## Starting design

The target is an RHS repeat domain-containing protein from Pasteurellaceae: MFRYDKVGRLIEQRQWQMNDSGLANSQVISYQYDKNGNRTKLTLPNKDELRYLYYGSGYLSAIKYNDNLITEISRDKLHQEISRSQGV

The starting binder is a nanobody: EVQLVESGGGLVQPGGSLRLSCTTSTSLSRFIVVGWYRQAPGKQRELVASISRRGGTKYADSMKGRFTISRDNARNTVFLEMNNLTTEDTAVYYCNAVRVLLPPGFDNYWGQGTQVTVSS

The predicted pose of the binder on its target:
Amino acid sequence: MFRYDKVGRLIEQRQWQMNDSGLANSQVISYQYDKNGNRTKLTLPNKDELRYLYYGSGYLSAIKYNDNLITEISRDKLHQEISRSQGV
Amino acid sequence: EVQLVESGGGLVQPGGSLRLSCTTSTSLSRFIVVGWYRQAPGKQRELVASISRRGGTKYADSMKGRFTISRDNARNTVFLEMNNLTTEDTAVYYCNAVRVLLPPGFDNYWGQGTQVTVSS
């Protein structure tokens, strides 16, 4: 089941499995967006958070799991990806 | 395709112990977090415990002190040690694994579950 904001962006979904009884699958995933429409936060099934950090109008620069950096992206002056590194 | 296979469930007396295993078809290092959930009849699926790629653990308050989650990267397996079981722990236990995506999103994988029954 999916819920959307006023501009049609996904803000909530419920997770189901193919073989689940279907009677009580209520794992909820939620999404947040910035003013430019970039997805900035996802809430995972265990309630931990993925945060996406951007510069400019929407160039992804980093991903955090809770407060820990897990991905960092370097870009050139045309905003093209040069390199990426993965944290633990 | 990622597959999660749970094992170790069964029938146990109150006060007993079980160890659940969740084996993944790919390296555990591909998942930011792996967790155990359970669903009793007529209830919603609830978090039991989770363990991150870095080894950080999280437990539901009601399982604290009785349950221990651990990971073995060499065997692609996450374990749930369950001690001092009561009839309230009777449920199907599911393994869940999460992989982070670029662009923003994640892949969310569930096993088919393993039954744990605590009864005298």
């Amino acid at each position: 089941m999916f819920r959307y904001d006023k501009v049609g962006r996904l803000i909530e979904q419920r997770q189901w499995q193919m073989n689940d009884s279907g009677l009580a699958n209520s794992q909820v995933i939620s999404y947040q967006y910035d003013k430019n429409g970039n997805r900035t936060k996802l809430t995972l099934p265990n309630k931990d958070e993925l945060r996406y950090l951007y510069y400019g109008s929407g160039y992804l620069s980093a991903i955090k799991y809770n407060d820990n950096l897990i991905t960092e992206i370097s870009r050139d002056k045309l905003h093209q990806e040069i390199s990426r590194s993965q944290g633990v | 395709e990622v597959q999660l296979v749970e094992s170790g469930g069964g029938l146990v007396q109150p006060g007993g112990s079980l160890r659940l295993s969740c084996t993944t078809s790919t390296s555990l290092s591909r998942f930011i977090v792996v967790g155990w959930y359970r669903q009793a009849p007529g209830k919603q699926r609830e978090l039991v415990a989770s363990i991150s790629r870095r080894g950080g653990t999280k437990y539901a308050d009601s399982m604290k002190g009785r349950f221990t989650i651990s990971r073995d990267n060499a065997r692609n397996t996450v374990f749930l040690e369950m001690n001092n079981l009561t009839t309230e722990d009777t449920a199907v236990y599911y393994c869940n694994a999460v992989r982070v995506l670029l662009p923003p999103g994640f892949d969310n994988y569930w096993g088919q579950g393993t039954q744990v029954t605590v009864s005298s």

All structures here are model-generated, and all binding effects are predicted from them, not measured. Numbering runs sequentially along each chain, without an antibody scheme.

The binder's CDR3 covers hydrophobic strands: F106 rests on target I29, L42, L44, P45 and L50, and V100 on target L50, I63 and I70. In CDR1, I32 meets target Y65 and I70. CDR2 adds polar contacts, including a salt bridge from K58 to target D48, and the framework also touches the target. Each variant is built on the best design so far, called the reference, and every swap is in the binder.

## Variant 1

The way I see it, I32Y with V100A is a predicted loss for binding. Both original side chains touch target I70. The variant has no reliable pose, so contacts cannot show whether the larger ring or the shorter side chain matters. The reference stays.

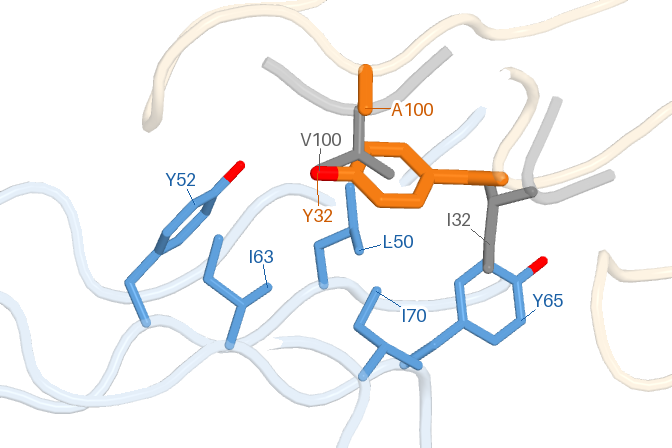
I32Y and V100A near target L50, Y65 and I70, with old side chains gray, new ones orange and target residues blue. Here and below, any dashes link polar atoms that lie close in one sampled model; the description keeps to bonds found in a majority of the models.

## Variant 2

Judged against the reference, K58D, G105Y and F106V together confer diminished predicted binding. No dependable pose emerges. Aspartate could repel target D48, tyrosine could strain the backbone that bonds to target Y52, and valine offers less hydrophobic surface than phenylalanine. None is tested alone, and none is kept.

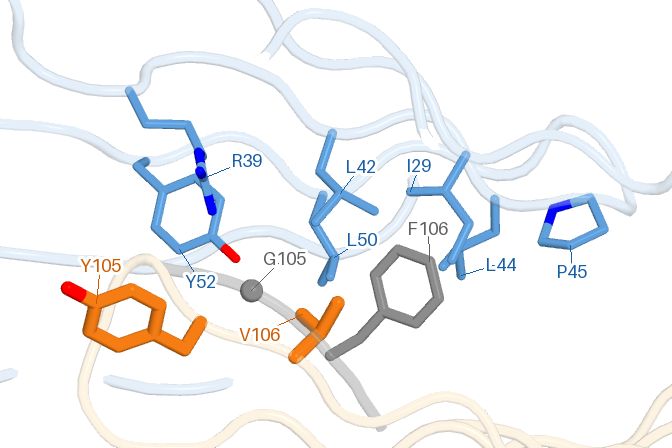
F106V and G105Y near target I29, L44, P45 and Y52.

## Variant 3

For S50L with K58Q, the computed binding call is weakened relative to the reference, which stays. Leucine cannot replace serine's hydrogen bond to target N46, and glutamine lacks the charge to pair with target D48. Either might matter, but the variant's placement is too uncertain to tell.

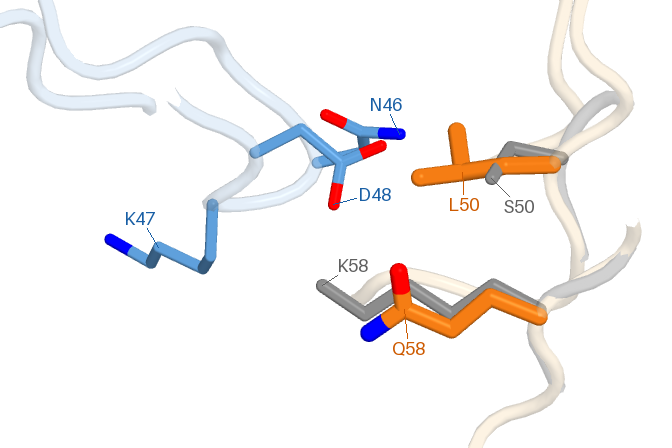
K58Q and S50L, laid onto the earlier pose, near target N46, K47 and D48.

## Variant 4

Here's my read on R54F with L101K: probably a gain in modelled affinity. In CDR2, R54 hydrogen-bonds to target N68 and touches V88, whereas F54 lies against target Y65, N68 and I70. Position 101 only grazes the target either way, while neighbouring L102 gains target L60. Extra hydrophobic contact may help. Both swaps enter the reference.

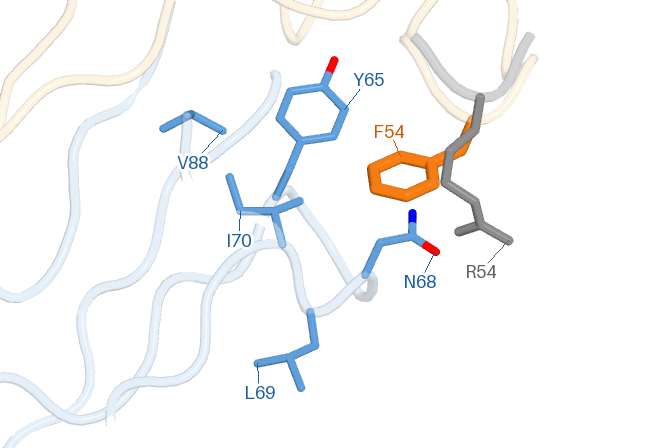
R54F near target Y65, N68, I70 and V88.

## Variant 5

The way I see it, the combination of I32A, F54N and L102I is a predicted gain for binding. A32 largely withdraws from target Y65 and I70. N54 keeps target N68 and hydrogen-bonds to the backbone of target L69. I102 touches target I63 as well as L60. The pose shifts, bringing binder V33 onto target Y65, so credit is hard to assign. All three carry forward.

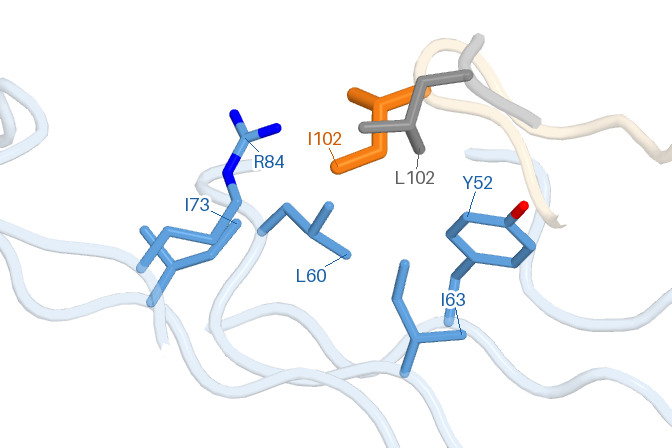
L102I near target L60, I63 and I73.

## Variant 6

Judged against the reference, S29Y, N54H and G105E confer greatly diminished predicted binding and are dropped. Beforehand, S29 skims target G87, N54 bonds to target L69, and the G105 backbone bonds to target Y52. CDR3 may need glycine's flexibility, but there is no trustworthy new pose to check.

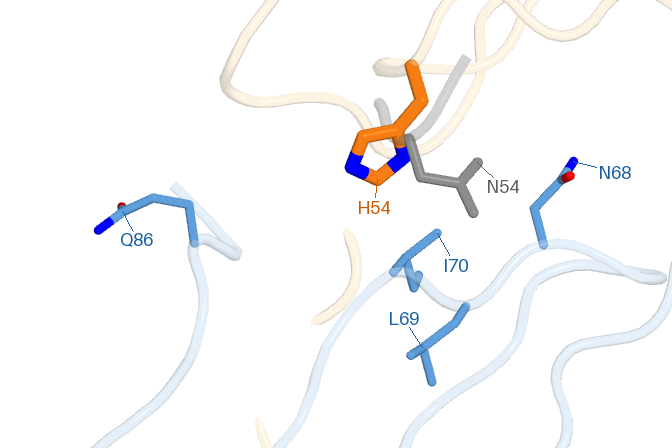
N54H near target N68, L69 and I70.

## Variant 7

For S52Y with N54H, the computed binding call is essentially unchanged. Binder position 52 moves its contact from target N68 to Y65. H54 keeps the bond to the target's L69 backbone and adds I70, but binder K58 loses its salt bridge. Gains and losses may cancel, and the reference stays.

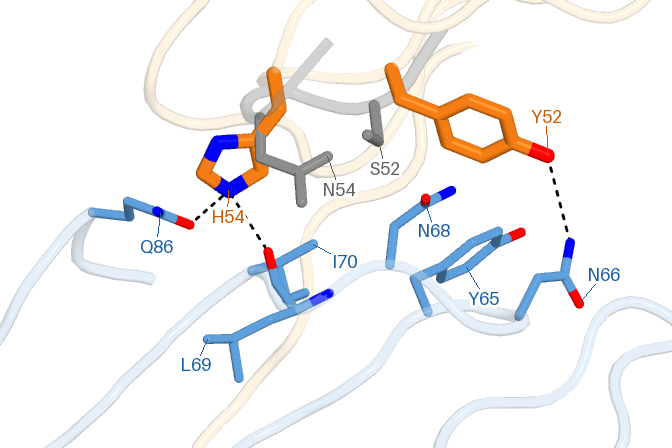
N54H and S52Y near target Y65, N68, L69 and I70.

## Variant 8

Here's my read on V33L with G56L: probably a large loss in modelled affinity. L33 still touches target Y65, and L56 makes fuller contact with target N68. However, binder R53 loses its hold on target I70 and T71, suggesting that the added bulk displaces CDR2. Neither swap is kept.

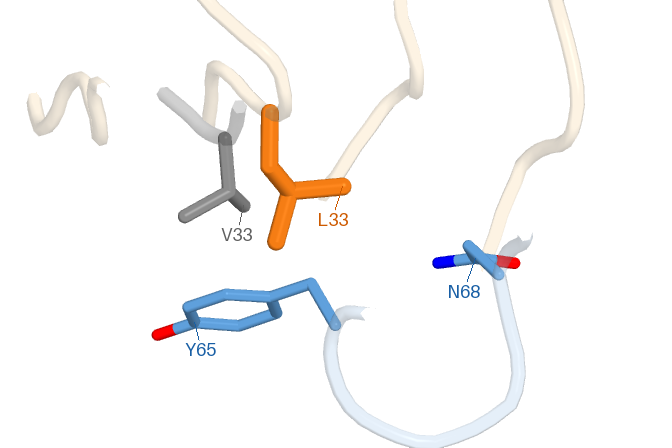
V33L near target Y65 and N68.

## Variant 9

The way I see it, R53Y is a predicted loss for binding. Arginine hydrogen-bonds to target T71 and the backbones of I70 and Q86. Tyrosine instead leans on target Y65, I70 and V88, and the pose shifts. The ring may fit only by moving the binder. R53 stays.

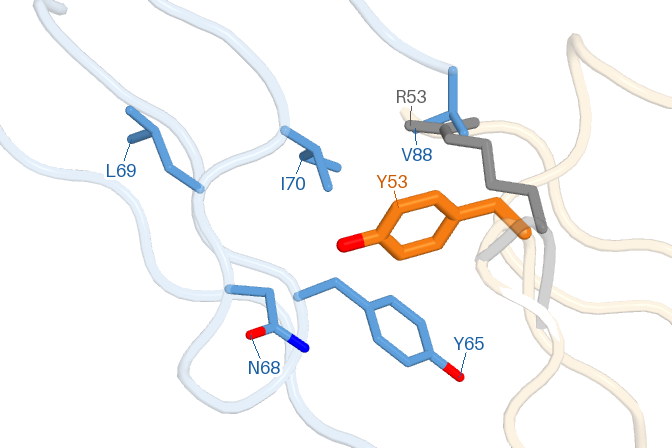
R53Y near target Y65, I70 and V88, with the old binder laid onto the new pose.

## Variant 10

Judged against the reference, S52V confers improved predicted binding. Valine keeps serine's contact with target N68 and adds Y65, while binder R53 and N54 gain hydrogen bonds to target Q86 and N68, respectively. A compact hydrophobic group seems to suit the tyrosine ring without crowding CDR2. This becomes the reference.

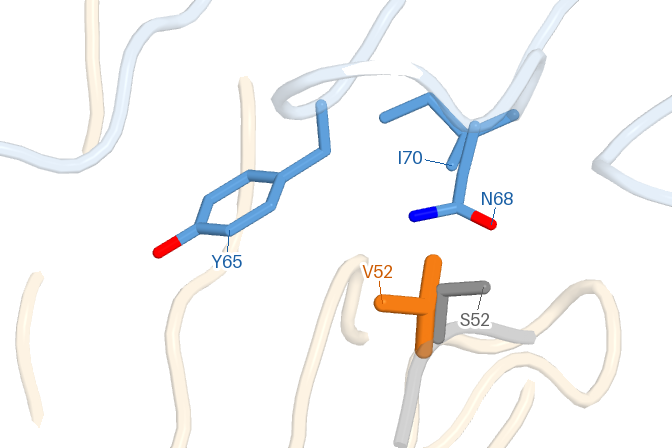
S52V near target Y65, N68 and I70.

## Variant 11

For R53L with P104R, the computed binding call is sharply weakened. L53 gives up arginine's hydrogen bonds and touches only target G87. R104 loses proline's backbone bond to target R39 and brings a like charge close to it, probably causing repulsion. Both are dropped.

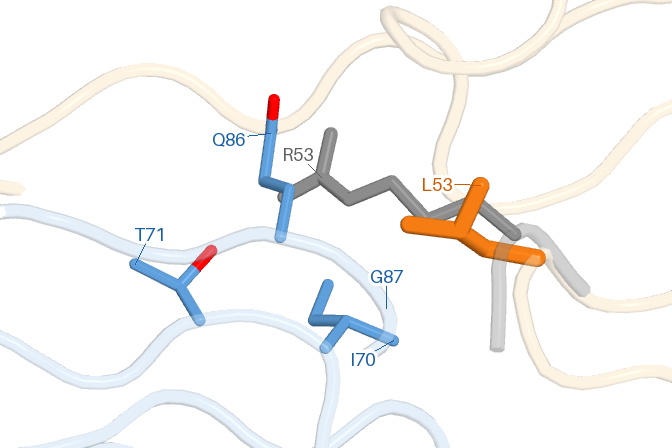
R53L near target I70, T71, Q86 and G87.

## Variant 12

Here's my read on P104V: probably a large loss in modelled affinity. Valine still touches target R39 and Y52, but the backbone bond to R39 disappears, as does the one from binder K101 to target Y52. With no charge introduced, I infer that proline's ring holds CDR3 in shape for these bonds. P104 stays.

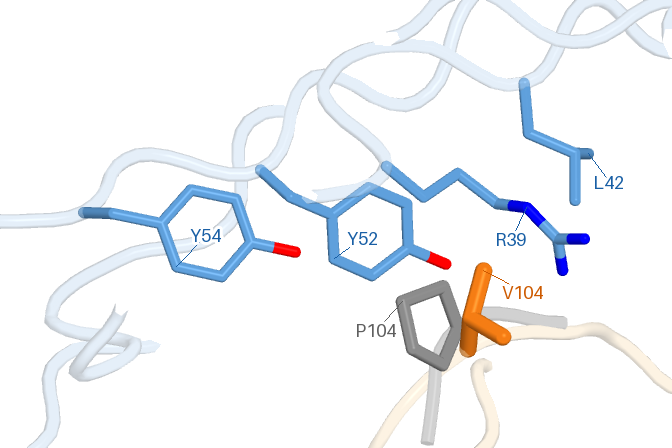
P104V near target R39 and Y52.

## Variant 13

The way I see it, R53I is a non-event for predicted binding. Isoleucine loses arginine's hydrogen bonds but stays against target I70 and Q86 and adds G87. Those bonds appear replaceable if the packing survives, which it does not fully do with tyrosine or leucine. The reference keeps R53.

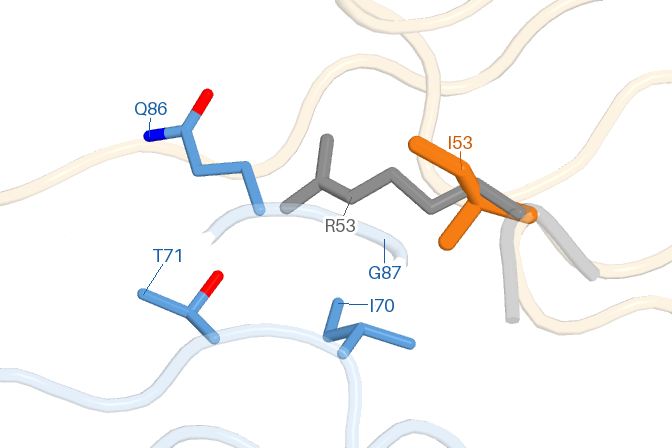
R53I near target I70, T71, Q86 and G87.

## Variant 14

Judged against the reference, A32I with N54Q confers much weaker predicted binding. I32 regains target Y65 and I70. Q54 bonds to the target's L69 backbone but loses N68, and binder R53 comes off target I70. Crowding at 32 or the longer amide could be responsible. Neither carries forward.

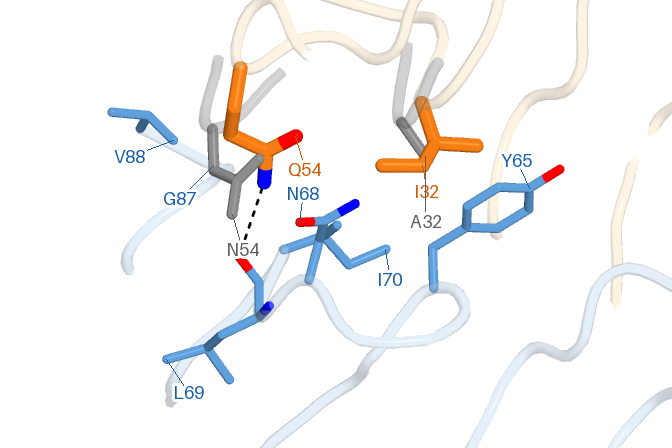
N54Q and A32I near target Y65, N68, L69 and I70.

## Variant 15

For V100I with P104L, the computed binding call is greatly weakened, and the reference stays. V100 originally touches target L50 and I70, and P104 target R39 and Y52. The variant cannot be placed reliably. Its outcome fits a need for proline, though extra bulk at 100 may contribute.

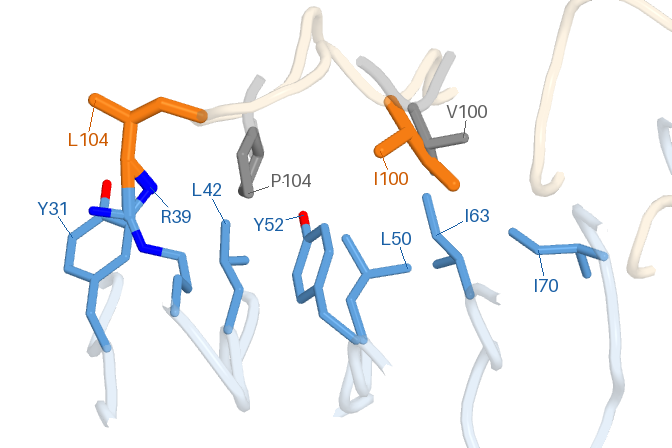
V100I and P104L near target R39, L50, Y52 and I70.

## Variant 16

Here's my read on G56R with V98P: probably a large loss in modelled affinity. R56, like glycine, only brushes target N68, and P98 loses valine's light touch on target L44. Binder V100 also loses target I70, and binder G105 its bond to target Y52, so proline here may distort CDR3. Both are dropped.

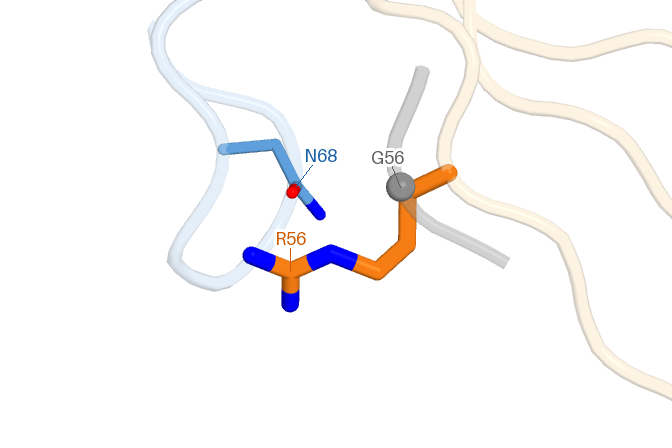
G56R near target N68.

## Variant 17

The way I see it, A32H with I102S is a large predicted loss for binding. S102 trades hydrophobic contact with target L60 and I63 for a hydrogen bond to target R84, plausibly a poor exchange. H32 reaches target I70, while binder R53 loses target I70 and T71. The reference stays.

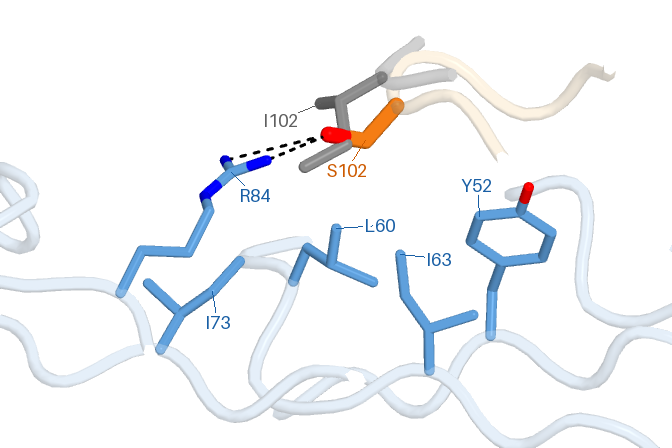
I102S near target L60, I63 and R84.

## Variant 18

Judged against the reference, F31L with V100A confers improved predicted binding, and both are kept. Position 31 has no lasting target contact either way. A100 retains target L50 but loses I70, while binder V98 settles onto target L44. These contacts do not clearly explain the gain. V100A also appears in variant 1, so its partner swap or its surroundings evidently matter.

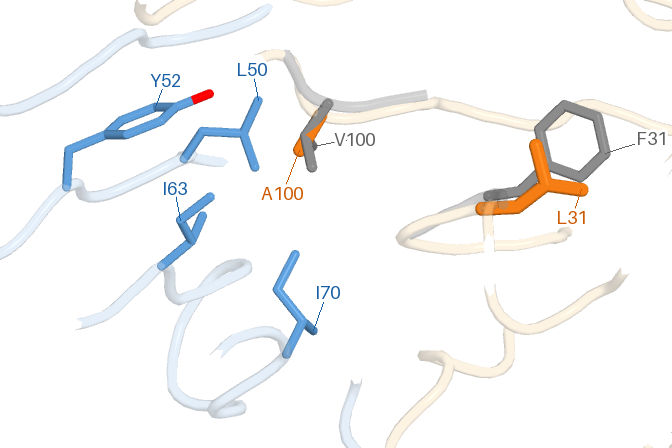
V100A and F31L, with target L50, I63 and I70.

## Variant 19

For K101R with F106R, the computed binding call is sharply weakened. R101 loses the backbone bond to target Y52, R106 leaves target I29, L44 and P45, and the pose shifts. A charged side chain probably suits that hydrophobic patch poorly, although the swaps are not separated. Neither is kept.

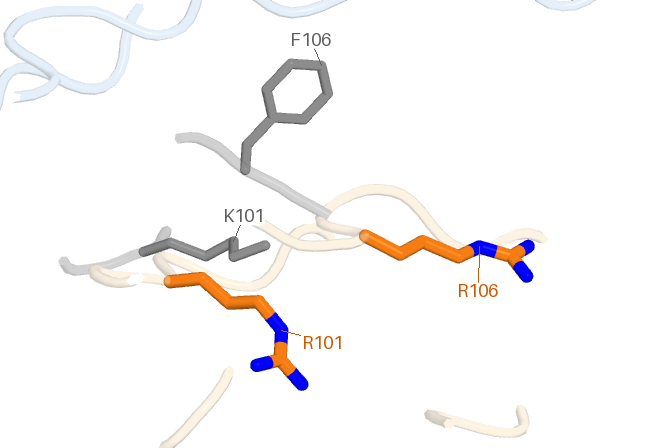
F106R and K101R, with the old binder laid onto the new pose and no target residue close enough to draw.

## Final design

The best design overall is variant 18: EVQLVESGGGLVQPGGSLRLSCTTSTSLSRLAVVGWYRQAPGKQRELVASIVRNGGTKYADSMKGRFTISRDNARNTVFLEMNNLTTEDTAVYYCNAVRAKIPPGFDNYWGQGTQVTVSS

It carries F31L, I32A, S52V, R54N, V100A, L101K and L102I. Its predicted binding is far better than the starting design's, and its modelled interface is moderately confident.

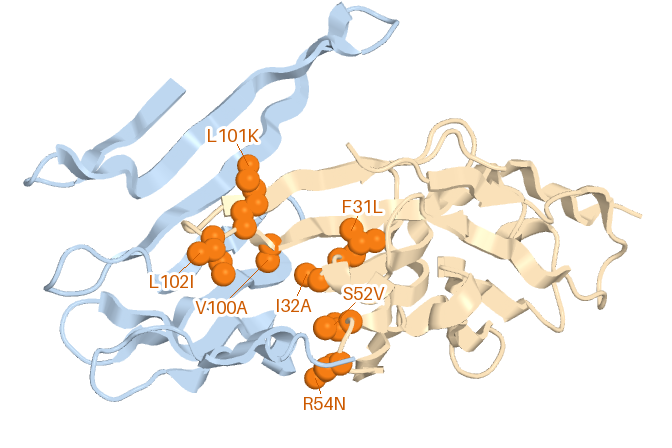
The final complex, with the target pale blue, the binder pale orange and side chains that differ from the start as orange spheres.

## What this target wants

The predictions favor a CDR3 that covers the hydrophobic strands, with F106 on target I29, L44 and P45, and I102 on target L60 and I63. They favor proline at 104, in a loop whose backbone bonds to target R39 and, through K101 and G105, to target Y52.

In CDR2, they favor compact, hydrophobic V52 against target Y65 and N68, and arginine or isoleucine at 53 against target I70 and Q86. The best design also pairs N54 with target N68 and L69, and K58 with target D48, and has alanines at 32 and 100. Only the preferences at binder positions 52, 53 and 104 rest on single swaps.

The predictions disfavor replacing P104 or putting tyrosine at 53. Less certainly, they argue against bulk at binder positions 32, 33, 56 and 105, proline at 98, a polar residue at 102, and losing the charge at 58 or the ring at 106.